# A helical minibinder against a DUF1040 family protein

The starting design was a 65-residue, three-helix minibinder seated against a mostly helical surface of a DUF1040 family protein. Nothing here was measured in the lab: both the structures and the binding effects were computed.

Target sequence: MYTDLTWKTLHRVINQTISDMLDEQQTLNVPSLRARLHDMAEKEDDELMVLCYWQASKILTRLPATVTATQLIEAARHAFRTPLDHDLL

Starting binder: SDEEMKEITIDLLEELEEQGEPVSLFEALEMIAEKLKENGISEEDTIRVGRSIFVNAVRIVLLEN

The two are predicted to dock like this:
């Protein structure tokens, strides 16, 4: 029950963070993304958003170095579905 | 177009799937980006697609183990 709402928020936070890092031409990898999320958490006044930033950082530590092509195909199919989680397109 | 990008991306990933080897997530994203650019997809759209695939891969890897 809680998972879909949590993922919508995490999806948005991670997308925003990646977009900001790419605009700044920063190297994008798990350590740099986590470092950015930690910095955002330190500057955030909203305690729920602080928790979201830390949750996003924690979940990234569970990512294996490699994934299967099957998982990537499924990720791509979700990325090209109707954007339930994309408010602005 | 989104359909064009989807077709290009899925075709590339299906080739990787036939190989059956685990792939680095970020290497795969780079391969997708290069393939999209080779097919004339804008840099803006290429970045947008890569972001979305990355985030969905995180979701799937952690939820569908």
């Amino acid at each position: 029950m809680y998972t879909d709402l949590t993922w919508k928020t995490l999806h948005r936070v991670i997308n925003q963070t990646i977009s900001d890092m790419l605009d700044e031409q920063q190297t994008l990898n798990v350590p740099s993304l986590r470092a950015r999320l930690h910095d955002m958490a330190e500057k955030e006044d909203d305690e729920l958003m602080v928790l979201c930033y830390w949750q996003a950082s924690k979940i990234l530590t569970r990512l294996p170095a490699t994934v299967t092509a099957t998982q990537l195909i499924e990720a791509a199919r979700h990325a090209f579905r109707t954007p339930l989680d994309h408010d602005l397109l | 177009s989104d359909e064009e990008m989807k077709e290009i991306t899925i075709d590339l990933l299906e080739e990787l799937e036939e190989q059956g080897e685990p792939v680095s997530l970020f290497e795969a994203l780079e391969m997708i980006a290069e393939k999209l650019k080779e097919n004339g997809i804008s840099e803006e759209d290429t970045i947008r697609v890569g972001r979305s695939i990355f985030v969905n891969a995180v979701r799937i890897v952690l939820l569908e183990n």

The binder's first helix lay along target Ala69, Leu72, Ile73 and Phe80. In the following loop, binder Val23 made a backbone-to-backbone hydrogen bond with target Val67, and from the second helix, Phe26 reached target Leu28, Asn29 and Val30. The third helix covered the broadest area, including target Trp7, His11, Ile18 and Ala76.

## The first helix, the loop and their surroundings

The T9Y, E17Y, L25Y variant was predicted to bind far worse than the starting design. It could not be placed reliably on the target, so only the old contacts offered clues. Binder Thr9 had rested on target Phe80, Leu25 on target Leu63, and Glu17 had hydrogen-bonded to target Thr70. Bulky tyrosines may have crowded any of these sites.

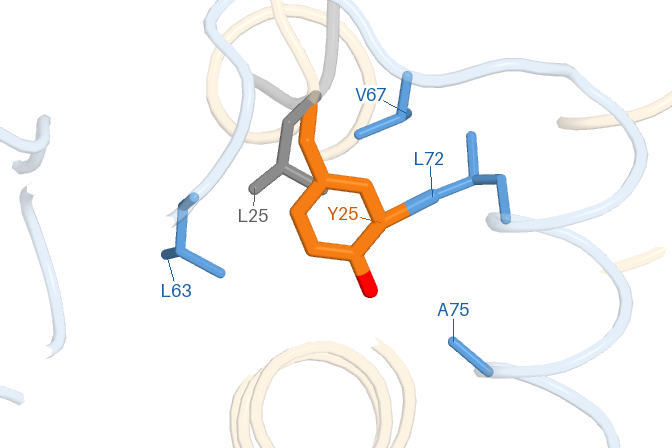
L25Y near target Leu63, Val67 and Leu72, with the old side chain in gray, the new one in orange and target residues in blue. The close-ups each come from a single predicted structure, whose polar contacts are dashed; some don't hold up in repeat predictions, and the text doesn't count them.

With V23M, F26S and S52W, predicted affinity decreased. Again no dependable arrangement emerged. Serine would give up the ring that had covered target Leu28 through Val30, tryptophan would need much more room beside target Ala79, and methionine would lengthen the side chain against target Val67. Any of these could have contributed.

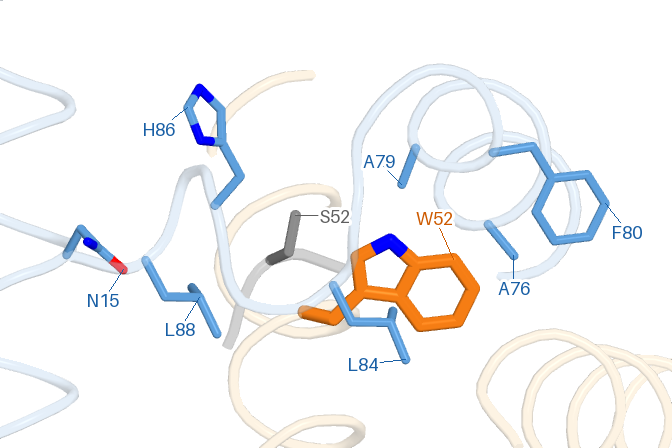
S52W beside target Asn15, Ala76, Ala79 and Phe80.

In the prediction, L13S, F26L and L63Y left the binder holding the target far less tightly. Its placement was uncertain too. Binder Leu13 had packed against target Leu72 and Ile73, a greasy patch that a small, polar serine would probably cover poorly. The variant also removed the binder's Phe26 ring and enlarged the side chain next to target Trp7.

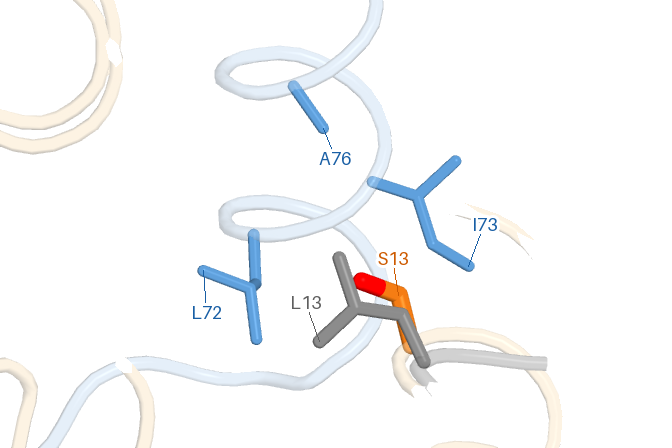
L13S facing target Leu72, Ile73 and Ala76.

S24D, L25M and R51A made the modelled hold on the target far tighter, and this variant became the parent sequence. Binder Arg51 had packed on target Ile18 and Ser19 and hydrogen-bonded to the latter. Alanine kept the packing without the bond, suggesting that a small, helix-favoring residue was enough there.

Binder Asp24, like the serine before it, only grazed target Ala65 and Thr66, and Met25 touched target Leu63 more lightly than leucine had. Elsewhere, binder Val23 gained target Ala69 and Leu72, and Phe26 gained target Leu33, while Ser52 came off target Ala79. Better seating of the loop and second helix may explain the gain, though no single replacement could be credited.

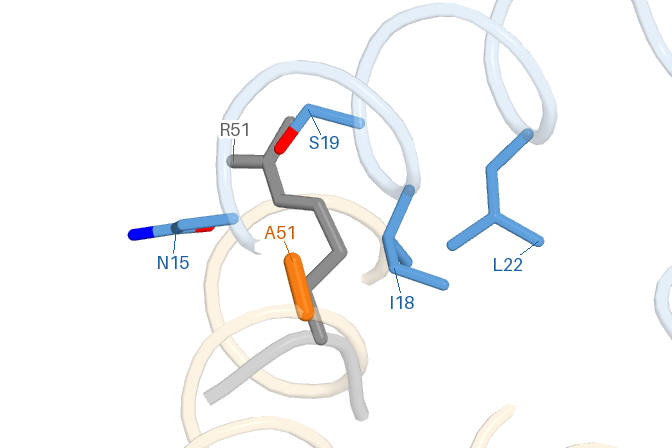
R51A against target Asn15, Ile18, Ser19 and Leu22.

What V23A and E64R produced was far weaker predicted binding. Binder Arg64 turned a like-charge encounter with target Glu74 into a salt bridge, which would ordinarily be welcome. Binder Ala23 kept the backbone bond to target Val67 but no longer reached target Ala69 or Leu72. That lost hydrophobic packing plausibly outweighed any electrostatic benefit.

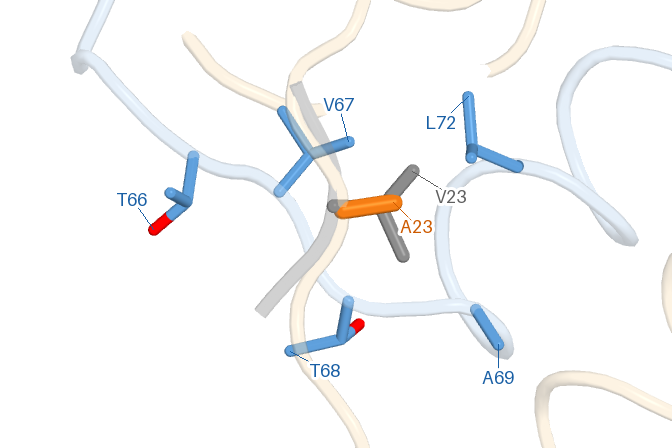
V23A beside target Val67, Ala69 and Leu72.

The T9K, V23I, I60H variant was computed to bind far worse than the parent sequence. No trustworthy complex was available to show why. Isoleucine adds only one carbon to binder Val23, but it arrived together with a charge near target Phe80 and a polar ring where binder Ile60 had lain against target Gln71, Glu74 and Ala75.

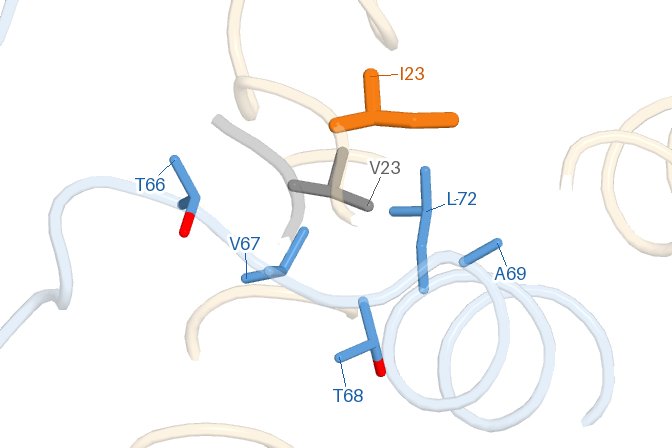
V23I alongside the target stretch from Thr66 to Ala69, and Leu72.

## The third helix and the outer surface

With E43R, V55A and N56D, expected affinity increased, and all three were carried forward. Binder Glu43 had made no lasting contact, whereas Arg43 packed against target Asp23, formed a salt bridge with it and hydrogen-bonded to its backbone. Binder Asp56 kept the packing on target Ala75 and His78 and added hydrogen bonds to target His11 and the Ala79 backbone.

Binder Ala55 touched target His11, Ile14 and Asn15, just as valine had. The new polar pairings looked the likeliest source of the gain, which came despite some lost packing on target Leu60 and Gln71, but they were not tested separately.

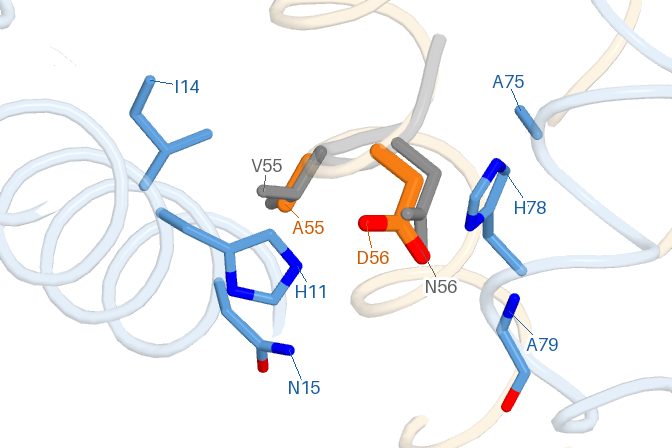
N56D and V55A among target His11, Ile14, Asn15, Ala75, His78 and Ala79.

E3K and Q19R were predicted to leave the binder gripping more tightly, and both joined the parent sequence. Neither position had a persistent target contact before or after, and binder Arg43 lost its packing on target Asp23 while keeping the salt bridge. The contacts did not explain this result, although the more positive net charge might have mattered at longer range.

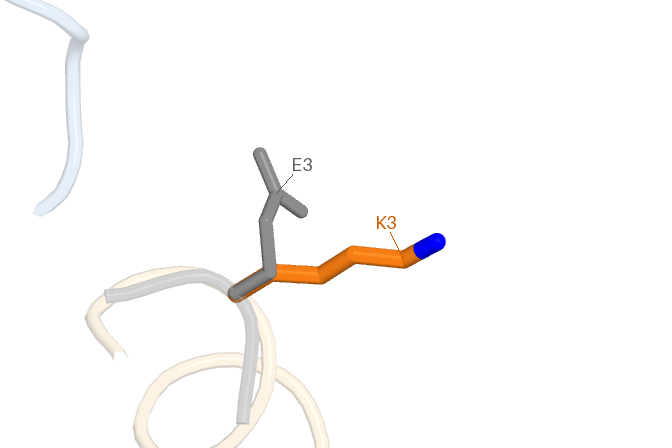
E3K on the binder, with no target residue near enough to draw.

E34D, G50V and I53V left the modelled hold about as it was, so the parent sequence stayed. Binder Val50 picked up target Leu22, but neighboring Ala51 lost target Ile18, perhaps an even trade. Binder Val53 still sat on target Ala76, and Asp34 remained out of contact.

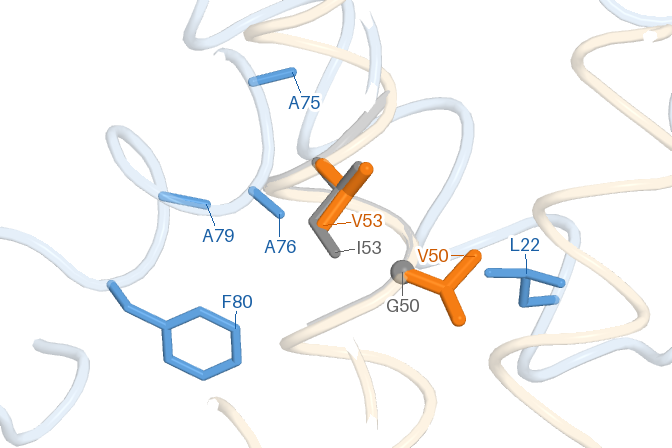
I53V and G50V with target Leu22, Ala75, Ala76, Ala79 and Phe80.

F26Y, D56S and I60E produced weaker computed binding. Binder Tyr26 lost target Val30. Binder Ser56 kept the hydrogen bond to target His11 but gave up those that aspartate made in the parent sequence to target His78 and Ala79. Binder Glu60 lost target Ala75 and put a negative charge beside target Glu74. Each replacement therefore had a plausible cost.

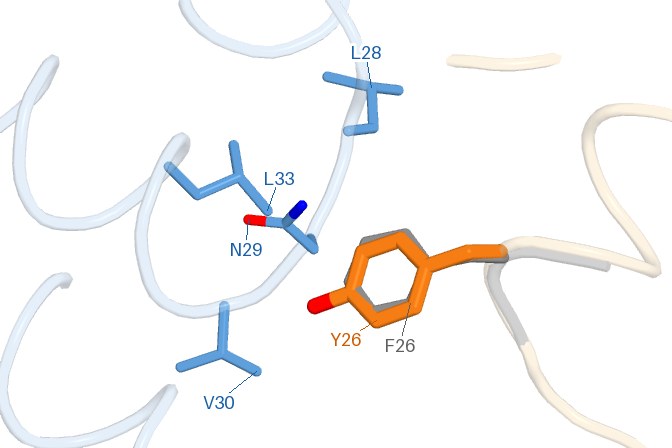
F26Y at target Leu28, Asn29, Val30 and Leu33.

The T9V, I53V, E64N variant was predicted to bind about equally well and was not kept. Binder Val9 made firmer contact with target Phe80, Val53 retained target Ala76, and Asn64 removed the like charge near target Glu74. Possibly offsetting this, binder Phe54 and Ala55 lost target Ile14, and Phe54 also lost target Leu33.

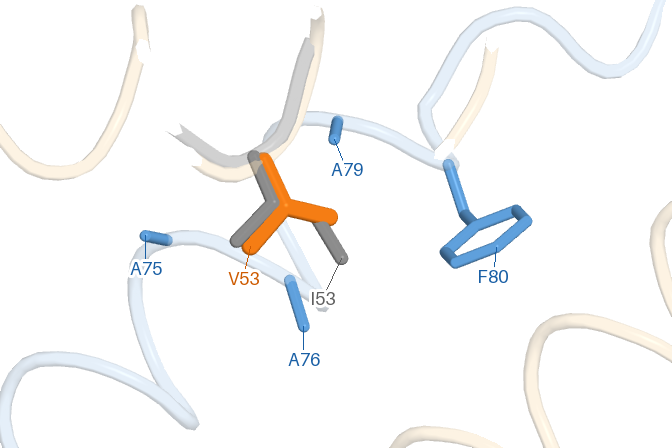
I53V opposite target Ala75, Ala76, Ala79 and Phe80.

With K6W, A57L and R59V, predicted affinity stayed roughly put, and the parent sequence was retained. Binder Trp6 spread from target Phe80 onto Ala76 and Arg77, binder Leu57 settled among target Val67, Gln71, Leu72 and Ala75, and binder Val59 touched target His11 as well as Trp7. However, binder Val23 lost target Ala69 and Leu72. The added bulk may have won new packing at the expense of the old.

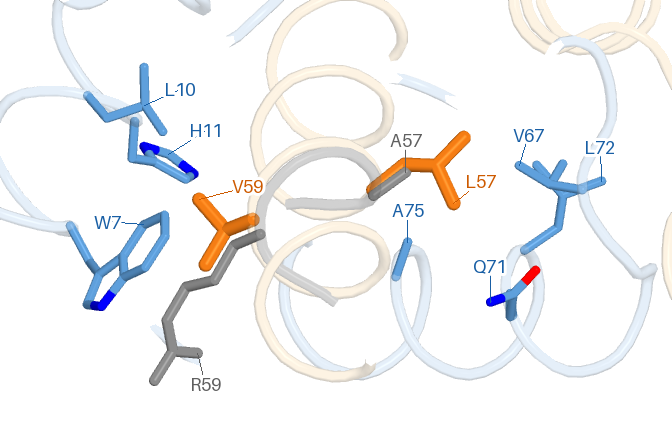
A57L and R59V with target Trp7, His11, Val67, Gln71, Leu72 and Ala75.

By the calculation, I53L, F54L and I60R left the binder attached far less tightly. Binder Phe54 had spanned target Ile14, Ile18 and Leu33, of which leucine reached only Ile18. Binder Arg60 lost target Gln71 and formed no salt bridge with target Glu74, while Leu53 added target Ala75. Losing the ring may have hurt, but those same Phe54 contacts had vanished in an earlier variant with no net penalty, so they were an incomplete explanation.

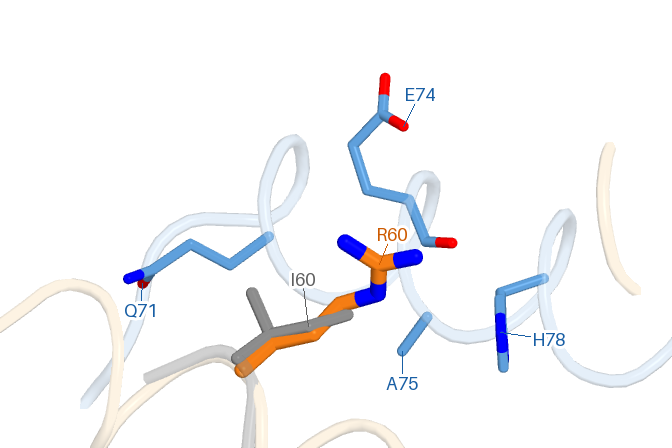
I60R next to target Gln71, Glu74, Ala75 and His78.

## Around the target's Ala69 to Phe80 helix and Asp23

M5I and V23N left the predicted hold far looser than that of the parent sequence. Binder Ile5 packed on target Phe80 as methionine had. Binder Asn23 preserved the backbone bond to target Val67 but lost target Ala69 and Leu72, just as alanine had. The repeat suggested that the backbone bond needed nonpolar packing beside it. In the variant that had tolerated losing these contacts, binder Leu57 may have compensated by covering target Leu72.

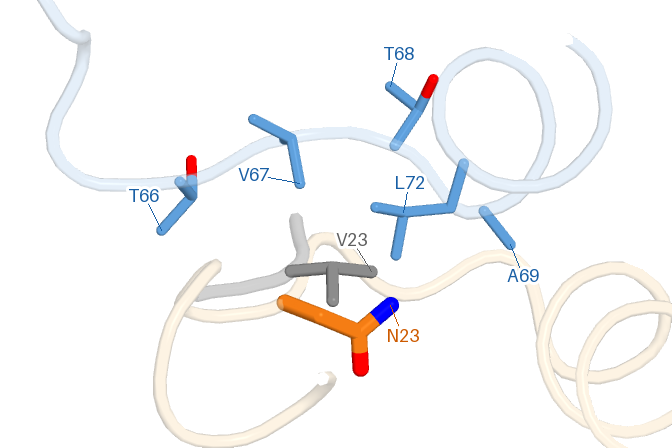
V23N near target Val67, Ala69 and Leu72.

What E17M and I47S produced was weaker binding in the model. Binder Met17 still lay on target Ala69 and Ile73 but lacked glutamate's hydrogen bond to target Thr70. Binder Ser47 exchanged isoleucine's packing on target Ser19, Leu22 and Asp23 for hydrogen bonds to that aspartate, and the salt bridge from binder Arg43 disappeared. The new bonds apparently did not repay these losses.

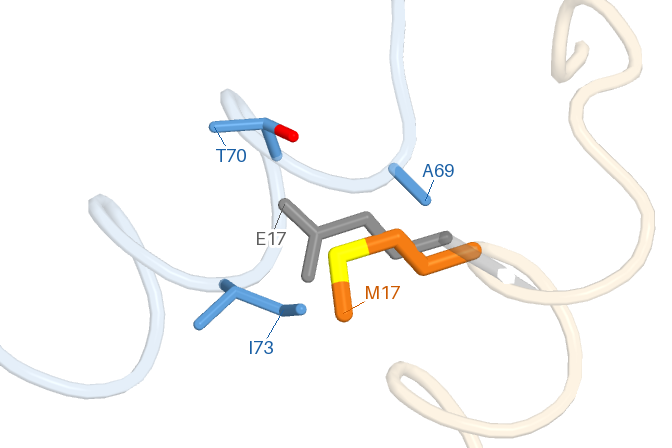
E17M against target Ala69, Thr70 and Ile73.

The S52L, I53W, E64N variant was expected to bind worse. Binder Leu52 traded a hydrogen bond to target Asn15 for packing on target Ala79. Binder Trp53 covered target Leu72, Ala75 and Ala76 and bonded to the Leu72 backbone, yet binder Met5 lost target Phe80, and Phe54 lost target Ile14 and Leu33. Since E64N had also appeared in a neutral variant, the larger residues seemed likelier culprits, perhaps by wedging the helices apart.

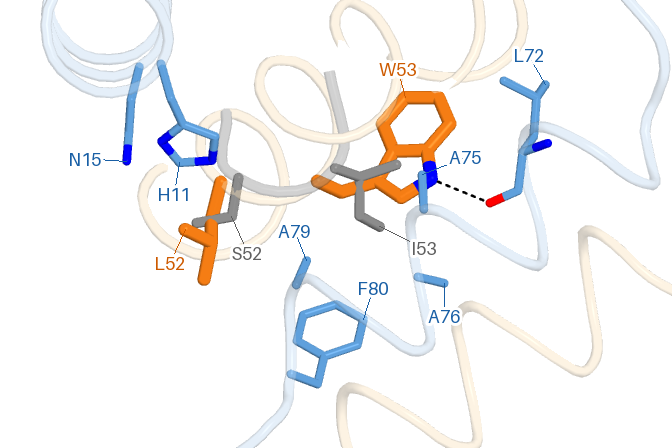
I53W and S52L with target Asn15, Leu72, Ala75, Ala76 and Ala79.

With T9W, R43H and I53Q, computed affinity fell sharply. Binder His43 only brushed target Asp23, without arginine's salt bridge or hydrogen bond, and polar Gln53 made just glancing contact with target Ala75, Ala76 and Ala79. Binder Trp9 packed on target Phe80, but binder Met5 lost that contact. Giving up both a charge pair and a snug nonpolar fit probably contributed.

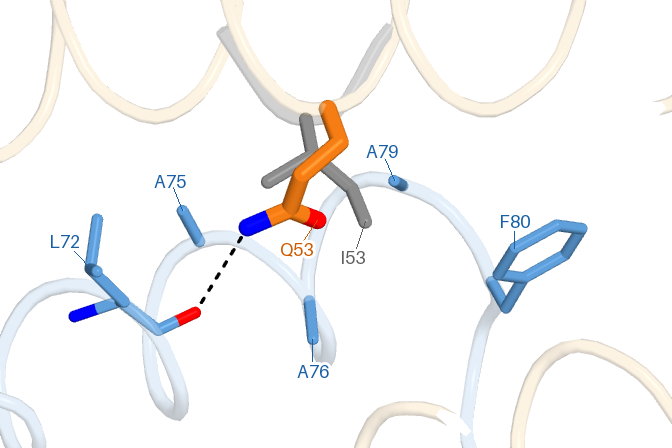
I53Q facing target Leu72, Ala75, Ala76, Ala79 and Phe80.

## The whole interface

The best design carried E3K, Q19R, S24D, L25M, E43R, R51A, V55A and N56D, and was predicted to bind far better than the start.

Final binder: SDKEMKEITIDLLEELEERGEPVDMFEALEMIAEKLKENGISREDTIRVGASIFADAVRIVLLEN

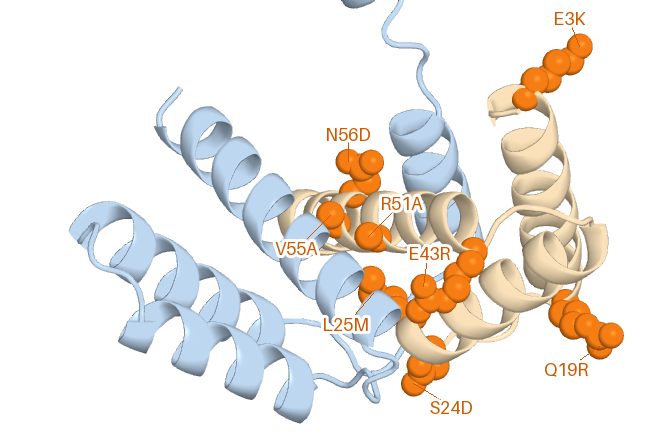
The final complex, with the target in pale blue, the binder in pale orange and side chains that differ from the start as orange spheres.

Because replacements always came in groups, preferences at single positions remained inferences. The predictions favored a binder with well-fitted nonpolar side chains: Val23 on target Ala69 and Leu72, Leu13 on target Leu72 and Ile73, Phe26 around target Val30, Ile47 on target Leu22, Phe54 on target Ile18, and Ile60 on target Ala75. Isoleucine or valine suited binder position 53, over target Ala76, and alanine sufficed at binder positions 51 and 55.

Around that packing, they favored specific polar partners: binder Arg43 for target Asp23, Asp56 for target His11 and His78, Glu17 for target Thr70, and Ser52 for target Asn15. Positive residues at binder positions 3 and 19 were favored as a pair, without direct contacts.

The predictions argued against shrinking binder Val23 or making it polar, putting polar or charged residues at binder position 60, and placing large rings at binder positions 52 and 53. Extra contacts and new salt bridges tended to bring no predicted benefit when the packing of Val23 was lost along the way.